Client: The target is an SRPBCC domain-containing protein from a Chloroflexota bacterium.

Target sequence: MTTRTDGTPIRHVVRVEAPIDIVRTYFTDPKRIVEWWPTRATVDLRVGGELKFEFDQPDGRTDSARGTFVELARDRIVLTWGFDRDAALPPGSSRVEITLEADGRATVVRLEHRGLPETHRRSHDDGWAYFLSRLTSVARSNA

Starting minibinder: MRAKEKVERFKEFLREAKESFDEEYREKIDQWIRILDNFDEETIMDVITLRGIRRDYKEMLRSQ

Structure prediction before any mutation:
């Protein structure tokens, strides 16, 4: 049996000026999710439940990402991730792991994205940097 | 016009426009320019990120 070692996961760490229970809602509540991430979100919030995020484009097209929840704890959320129209990164083909740690009145968010094909690593690294920066701004304003 | 050419023009525009903003907004614009430096129109994630940045800039103008 041959086991192939995957490349290093993408890792991001941001500090959000909000309590852990508030920050968690930005990963679990569709009304909060759409404030920083997709245009529309649906979430079946249970282990094995499906999620679907839609991203509207200026030309009228919509790109859809889908996944399922693998872990749902107060301080850790794991979901699968992929895009409907991306043969190299289809739904279920990658894994996003989110760990939350209280730090006084703030929360440290650690995000790891595993299983990305090499052609998608840079775009997701840059995309996570952008979107997590949005999260810190939006969550602070609401806290 | 090709998406790459549109992004290069948008980056040039941002470099000029940022001079009329205070330091906090300039830092955000600089972050966006760094992200756009690697733009690839063939990846869904880059197109999504570009749309987000364009929307954020419009909102920044309205708050000024």
């Amino acid at each position: 049996m041959t086991t192939r070692t995957d490349g290093t996961p993408i890792r991001h760490v941001v500090r959000v000026e909000a309590p852990i229970d508030i920050v968690r809602t930005y990963f679990t509540d569709p009304k909060r999710i759409v404030e920083w991430w997709p245009t529309r979100a649906t979430v079946d919030l249970r282990v094995g439940g499906e999620l679907k995020f839609e991203f509207d484009q200026p030309d009228g097209r919509t790109d859809s990402a889908r996944g399922t929840f693998v872990e749902l704890a107060r301080d850790r959320i794991v979901l699968t991730w992929g895009f409907d129209r991306d043969a190299a990164l289809p739904p279920g083909s990658s894994r996003v792991e989110i760990t939350l740690e209280a730090d006084g009145r703030a929360t440290v968010v650690r995000l790891e994205h595993r299983g990305l094909p090499e052609t998608h690593r840079r775009s997701h690294d840059d995309g996570w940097a952008y979107f997590l920066s949005r999260l810190t701004s939006v969550a602070r304003s609401n806290a | 016009m090709r998406a790459k050419e549109k992004v290069e023009r948008f980056k040039e525009f941002l470099r000029e426009a940022k001079e009329s903003f205070d330091e906090e907004y300039r830092e955000k614009i600089d972050q966006w320019i760094r992200i756009l430096d690697n733009f690839d129109e063939e990846t869904i994630m880059d197109v999504i990120t570009l749309r987000g940045i364009r929307r954020d800039y419009k909102e920044m103008l309205r708050s000024q």

Consultant: Every structure and outcome here is a model's prediction, with nothing measured.

Client: The first mutant changes the binder's Gly52 to Lys and Ile53 to Phe. Both originals hydrogen-bond through their backbones to target Tyr130, which Ile53 also rests against. What happens?

Consultant: It ranks far worse. Both replacements touch Tyr130, but those hydrogen bonds disappear. Lys52 also brings positive charge near target Arg134, so crowding and repulsion may both contribute.

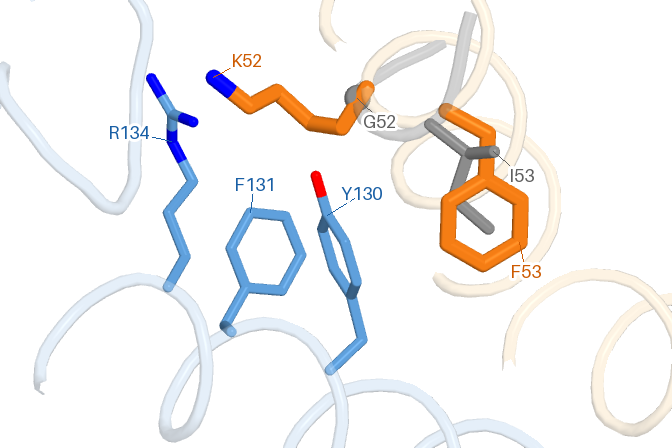
Gly52 to Lys and Ile53 to Phe, with old side chains gray, new ones orange, and target Tyr130, Phe131 and Arg134 blue. Here and below, any dashes link polar atoms that lie close in one sampled model; the text goes by what most predictions agree on, which may be fewer bonds.

Client: What about Ile44 to Lys with Ile53 to Gln? Both are in helix 3, with Ile44 against target Asp63 and Phe83.

Consultant: Computed binding holds about level, so the starting design remains the incumbent. Lys44 adds a salt bridge to Asp63, while Gln53 touches target Tyr130 without the backbone bond. Gain and loss may cancel.

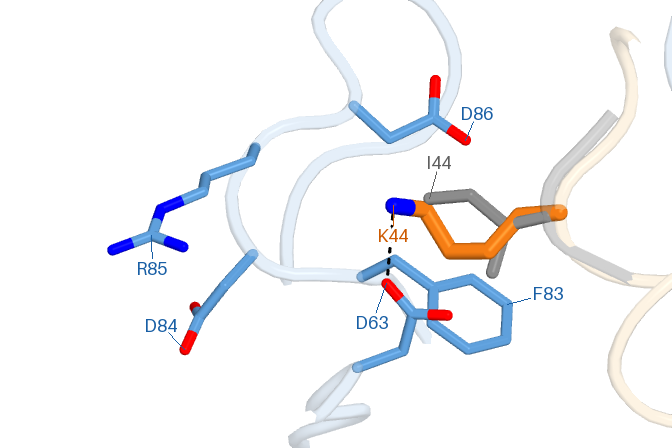
Ile44 to Lys, beside target Asp63 and Phe83.

Client: Next come Ile35 to Thr, Ile44 to Thr, Arg51 to Lys and Ile53 to Phe. Ile35, in helix 2, touches target Tyr130; Arg51 meets target Pro58 and hydrogen-bonds to the backbone of target Asp56.

Consultant: This is a much poorer predicted binder. Thr35 trades Tyr130 for target Asp126, and Lys51 keeps the hydrogen bond but loses Pro58. Thinner packing could explain it, though no edit is isolated.

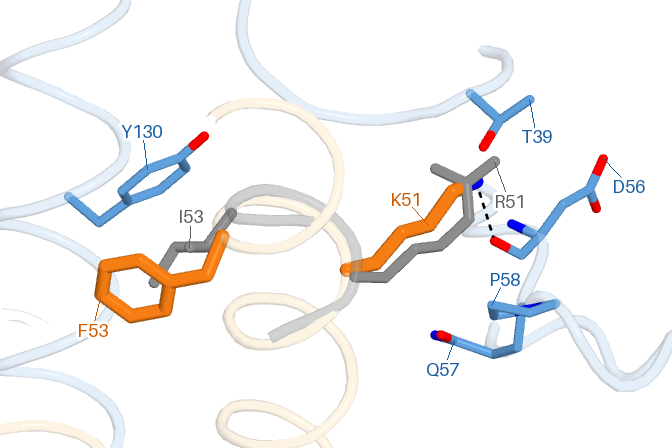
Arg51 to Lys and Ile53 to Phe, with target Asp56, Pro58 and Tyr130.

Client: And Phe39 to Ala, Gly52 to Asn, Arg55 to Pro and Asp56 to Pro? Loop residue Phe39 grazes target Arg122. Arg55 lies near target Arg134, while the binder's Asp56 salt-bridges that arginine and hydrogen-bonds to target Tyr130.

Consultant: It ranks far worse, with no reliable placement on the target. Two prolines probably disrupt helix 3.

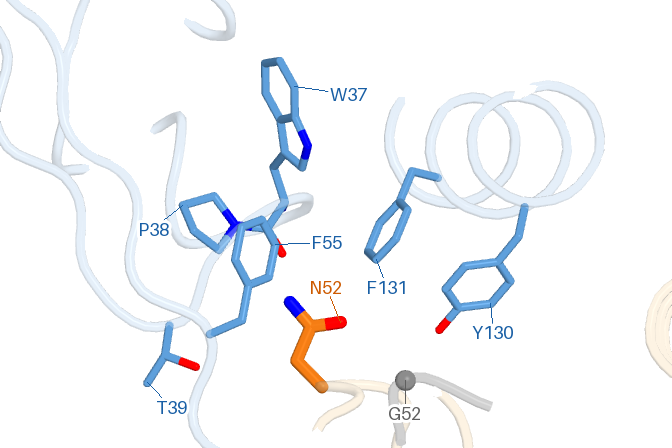
Gly52 to Asn, overlaid on the incumbent's pose near target Trp37, Tyr130 and Phe131.

Client: How about Ile35 to Val, Phe39 to Trp, Met45 to Gln and Asp56 to Pro? Met45 nestles against target Ser123, His124, Gly127 and Phe131.

Consultant: Computed binding drops sharply, and the docking is uncertain. Proline is again a suspect, since it strains helices and removes the acid that pairs with target Arg134.

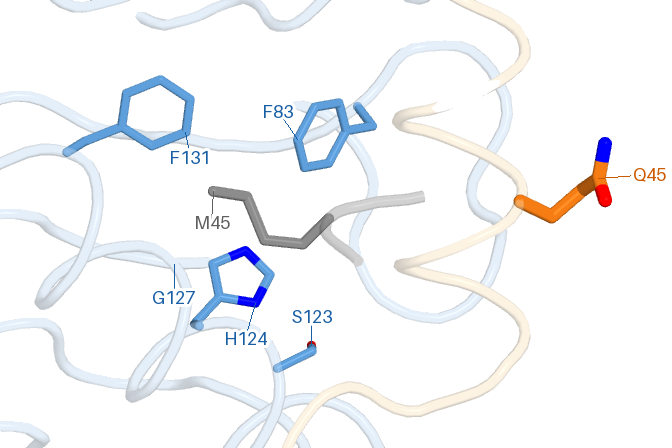
Met45 to Gln, overlaid on the incumbent's pose near target Ser123, His124 and Phe131.

Client: Then Leu14 to Met and Ile44 to Gln? Leu14, in helix 1, has no lasting target contact; Ile44 lies against target Asp63 and Phe83.

Consultant: This mutant ranks better and becomes the incumbent. Gln44 keeps both contacts and hydrogen-bonds to Asp63, so an amide plausibly suits this partly polar spot. Met14 still makes no steady contact, but could act indirectly. Helix 2 also gains links: Glu24 with target Arg140, Lys28 with target Ser137, and Gln31 with the backbone of target Ala129. Ile53 loses its backbone bond.

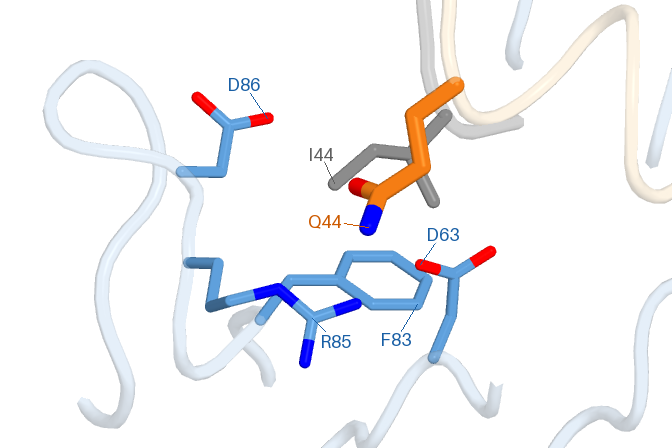
Ile44 to Gln, beside target Asp63 and Phe83.

Client: From there, what of Asn38 to Arg and Arg51 to Gln? Asn38, in helix 2, hydrogen-bonds to target Arg122 and Asp126, and Arg51 to the backbone of target Asp56.

Consultant: It is predicted to bind more weakly. Arg38 salt-bridges Asp126 but sits near the positive Arg122. Gln51 keeps only target Pro58, and the new helix 2 links vanish. Those losses may outweigh the bridge.

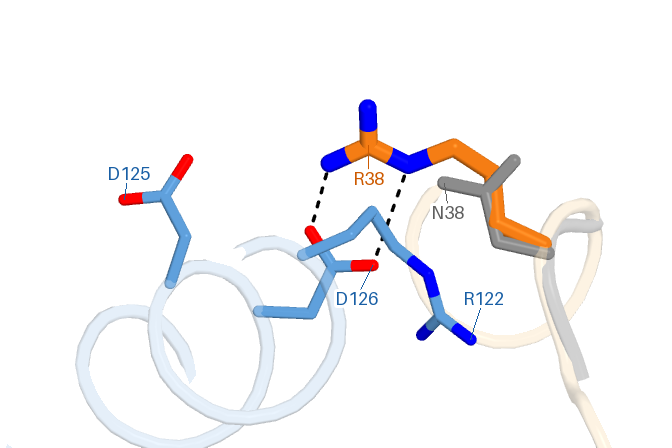
Asn38 to Arg, with target Arg122 and Asp126.

Client: And Ile53 to Val with Asp56 to Lys? Both originals touch target Tyr130, and the aspartate pairs with target Arg134.

Consultant: Computed binding goes down steeply. Val53 still reaches Tyr130, but Lys56 loses it and faces Arg134 with a like charge. That reversal is the likelier cause.

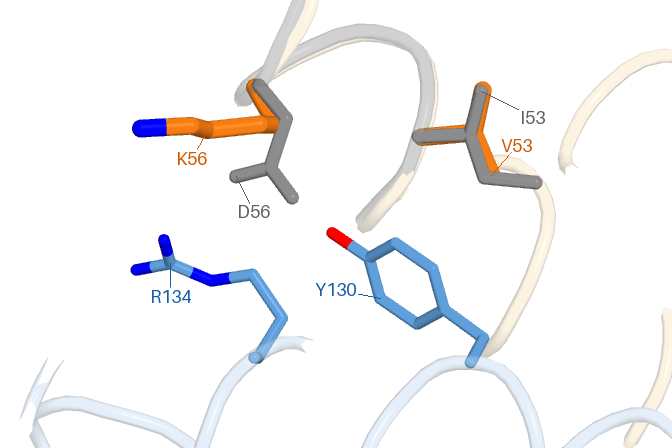
Asp56 to Lys and Ile53 to Val, with target Tyr130 and Arg134.

Client: Suppose Asn38 to Arg and Arg51 to Gln come with Gln31 to Leu and Leu50 to Ala. Gln31 hydrogen-bonds to target Ala129 and Ser133; Leu50 has no steady target partner.

Consultant: The ranking barely moves, and the incumbent stays. Leu31 only brushes those residues, while Arg38 again pairs with target Asp126. The contacts don't clearly explain why this fares better than the pair alone.

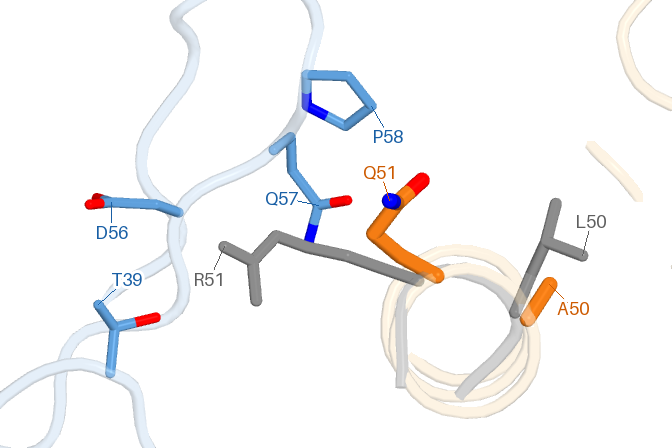
Arg51 to Gln and Leu50 to Ala, near target Asp56, Gln57 and Pro58.

Client: What about Met45 to Gln and Val47 to Asn? Met45 touches target Ser123, His124 and Phe131; Val47 skims target Gln57.

Consultant: Predicted binding is essentially unchanged, so neither is kept. Gln45 holds Ser123 and His124 without Phe131, and Asn47 stays peripheral. Methionine seems dispensable here.

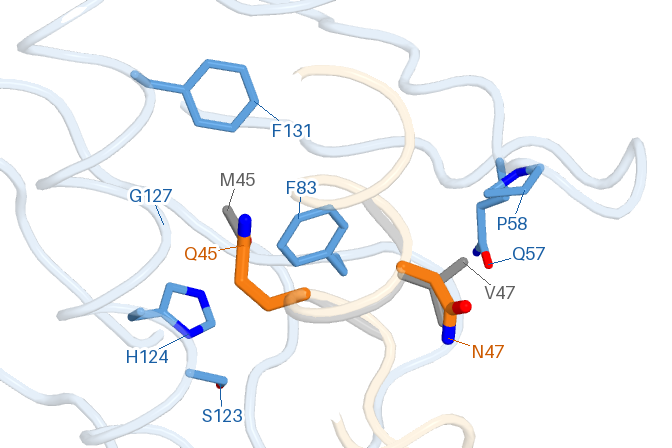
Met45 to Gln and Val47 to Asn, with target Gln57, Ser123 and His124.

Client: Next are Asp46 to Thr, Ile48 to Ala, Arg51 to Gly and Ile53 to Ala. Asp46 salt-bridges target Arg122, and Ile48 sits among target Phe55, Phe83 and Phe131.

Consultant: It ranks far worse, and no convincing complex emerges. Trimming these side chains probably strips helix 3 of both hydrophobic and polar anchors.

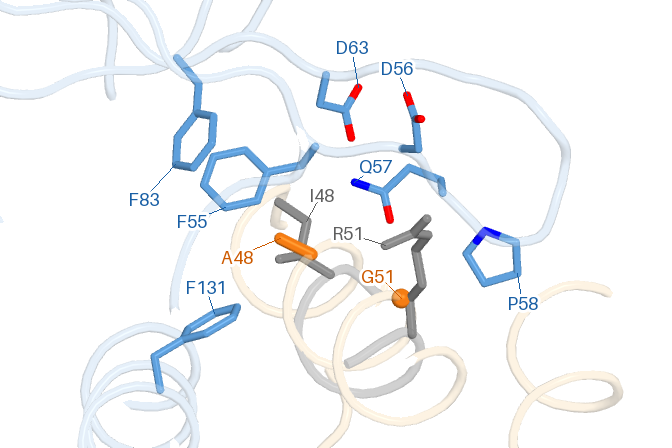
Ile48 to Ala and Arg51 to Gly, with target Phe55, Pro58, Phe83 and Phe131.

Client: And Gln31 to Val, Ile35 to His, Met45 to Leu and Arg51 to Lys? Their present target partners include Ala129, Tyr130, His124 and Pro58, respectively.

Consultant: That is a far poorer predicted binder, without a dependable pose. Histidine may spoil the packing on Tyr130, but the cause is unresolved.

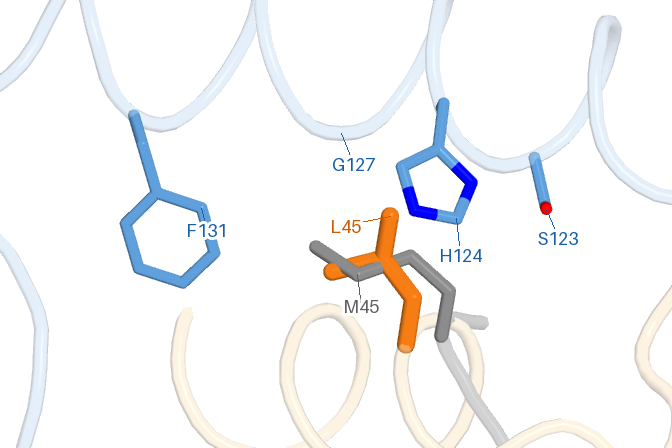
Met45 to Leu, near target Ser123, His124 and Phe131.

Client: What if Asn38 to Arg, Thr43 to Asp, Met45 to Gln and Arg51 to Gln come together? Thr43, in the loop before helix 3, only grazes target Arg122 and Ser123, which Asn38 and Met45 respectively touch.

Consultant: Computed binding goes up, and all four edits enter the incumbent. Asp43 hydrogen-bonds to Ser123, Arg38 salt-bridges target Asp126, and the binder's Glu59 now pairs with target Arg134. The other three edits have appeared without benefit, which suggests a role for Asp43, although the combination may be what matters.

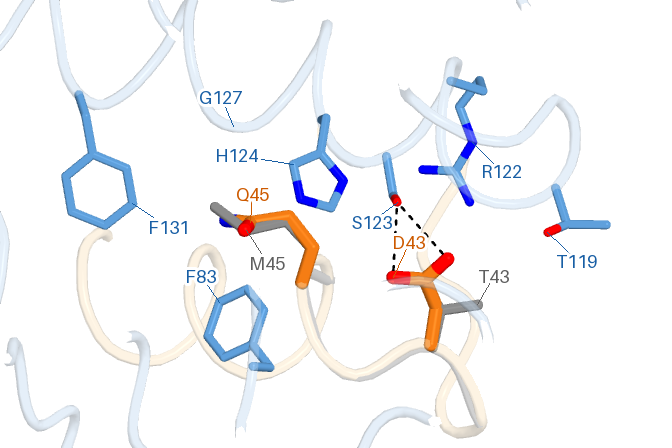
Met45 to Gln and Thr43 to Asp, with target Arg122, Ser123 and His124.

Client: Then Lys28 to His with Asp43 to Thr? The originals hydrogen-bond to target Ser137 and Ser123, respectively.

Consultant: The mutant ranks worse. Both hydrogen bonds go, as do the salt bridges from binder Glu24 and Glu59. These outlying polar contacts appear to help collectively.

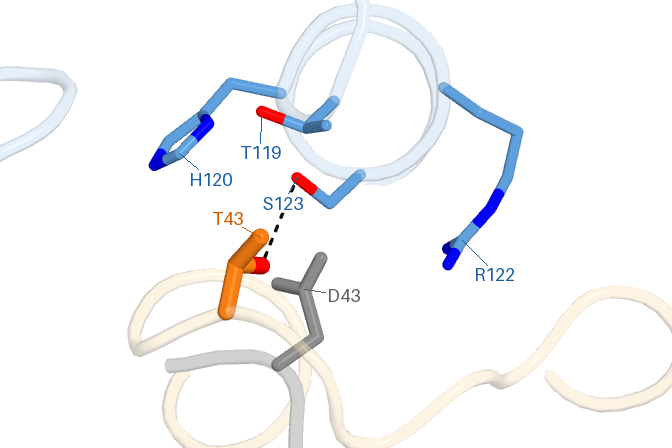
Asp43 to Thr, near target Arg122 and Ser123.

Client: How about Asp43 to Leu, Asp46 to Leu, Thr49 to Asn and Glu59 to Asp? The three acids engage target Ser123, Arg122 and Arg134, while Thr49 rests on target Gly127 and Tyr130.

Consultant: It is predicted to bind much more weakly, with no trustworthy placement. Leucine cannot replace the aspartates' polar bonds, which may be part of the reason.

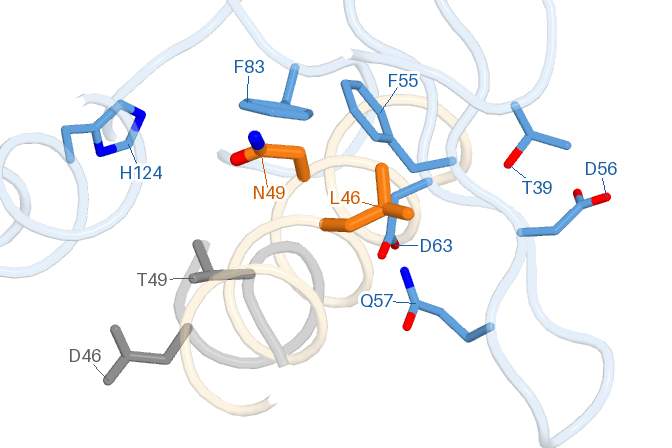
Asp46 to Leu and Thr49 to Asn, overlaid on the incumbent's pose, with target Phe55, Phe83 and His124.

Client: And Gln31 to Leu with Lys58 to Glu? Gln31 now only skims target Ala129, Tyr130 and Ser133, and Lys58 has no steady target contact.

Consultant: It ranks about level, leaving the incumbent in place. Leu31 stays marginal and Glu58 finds no partner, so presumably little is at stake.

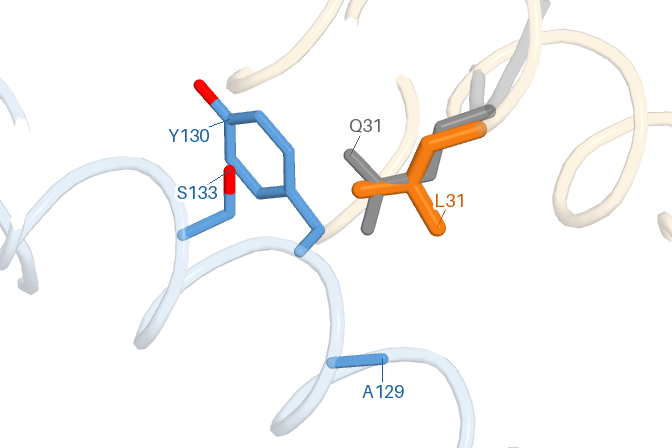
Gln31 to Leu, near target Ala129, Tyr130 and Ser133.

Client: What of Lys4 to Leu, Gln31 to Leu, Asp43 to Ser and Gln44 to Ile? Lys4, in helix 1, has no regular target partner; Asp43 and Gln44 hydrogen-bond to target Ser123 and Asp63.

Consultant: Computed binding stays about the same, and nothing carries forward. Both hydrogen bonds go, but Ile44 touches target Asp86 as well as Asp63 and Phe83. Packing may compensate, and neither bond looks essential.

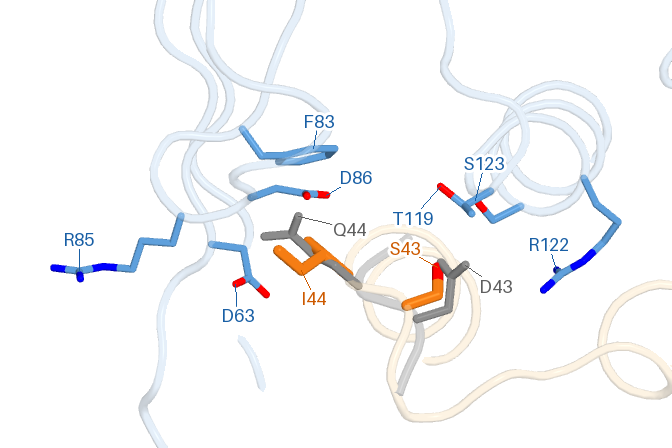
Gln44 to Ile and Asp43 to Ser, with target Asp63, Phe83, Asp86 and Ser123.

Client: And Gln51 to Val with Gly52 to Lys? Gln51 leans on target Pro58, and the Gly52 backbone hydrogen-bonds to target Tyr130.

Consultant: This is a poorer predicted binder. Both contacts survive, and Lys52 even hydrogen-bonds to the backbone of target Trp37. However, binder Thr49 loses target Gly127, and binder Glu59 loses target Arg134. Fitting a long side chain in place of glycine may shift the helix.

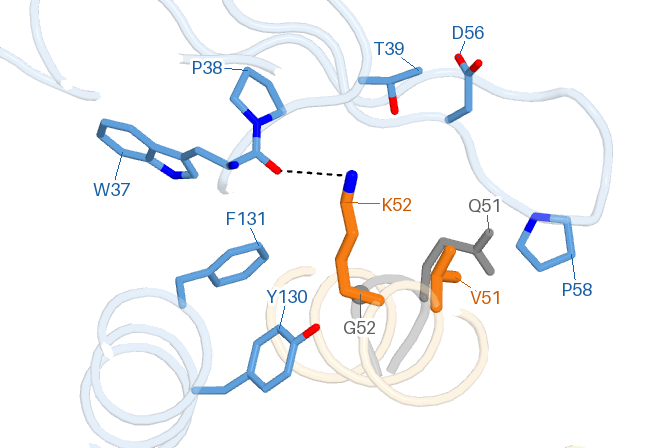
Gly52 to Lys and Gln51 to Val, with target Trp37, Pro58 and Tyr130.

Client: Which design ranks best overall?

Consultant: The one carrying Leu14 to Met, Asn38 to Arg, Thr43 to Asp, Ile44 to Gln, Met45 to Gln and Arg51 to Gln. It is predicted to bind more tightly than the start, with a confidently modelled interface.

Final sequence: MRAKEKVERFKEFMREAKESFDEEYREKIDQWIRILDRFDEEDQQDVITLQGIRRDYKEMLRSQ

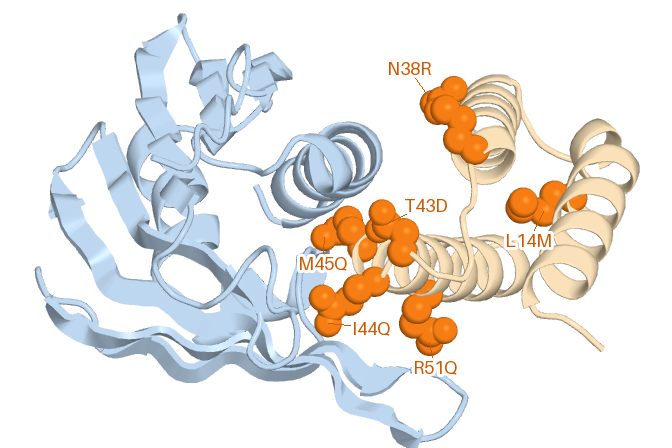
The final complex, with the target pale blue, the binder pale orange and side chains that differ from the start as orange spheres.

Client: So what does this target want from a binder?

Consultant: The predictions favor a hydrophobic center, with binder Ile48 among target Phe55, Phe83 and Phe131, and binder Trp32, Ile35, Thr49 and Ile53 around target Tyr130. They also favor glycine at binder position 52 and an acid at 56, facing target Arg134.

Around that center, they lean toward polar partners: binder Arg38, Asp43, Gln44 and Asp46 for target Asp126, Ser123, Asp63 and Arg122, respectively. Binder position 44 also tolerates isoleucine or lysine, and 45 takes methionine or glutamine.

Because the edits come in groups, each preference is an inference. With that caution, the predictions argue against prolines in helix 3, lysine at binder positions 52 or 56, phenylalanine at 53, and trimming several central side chains at once.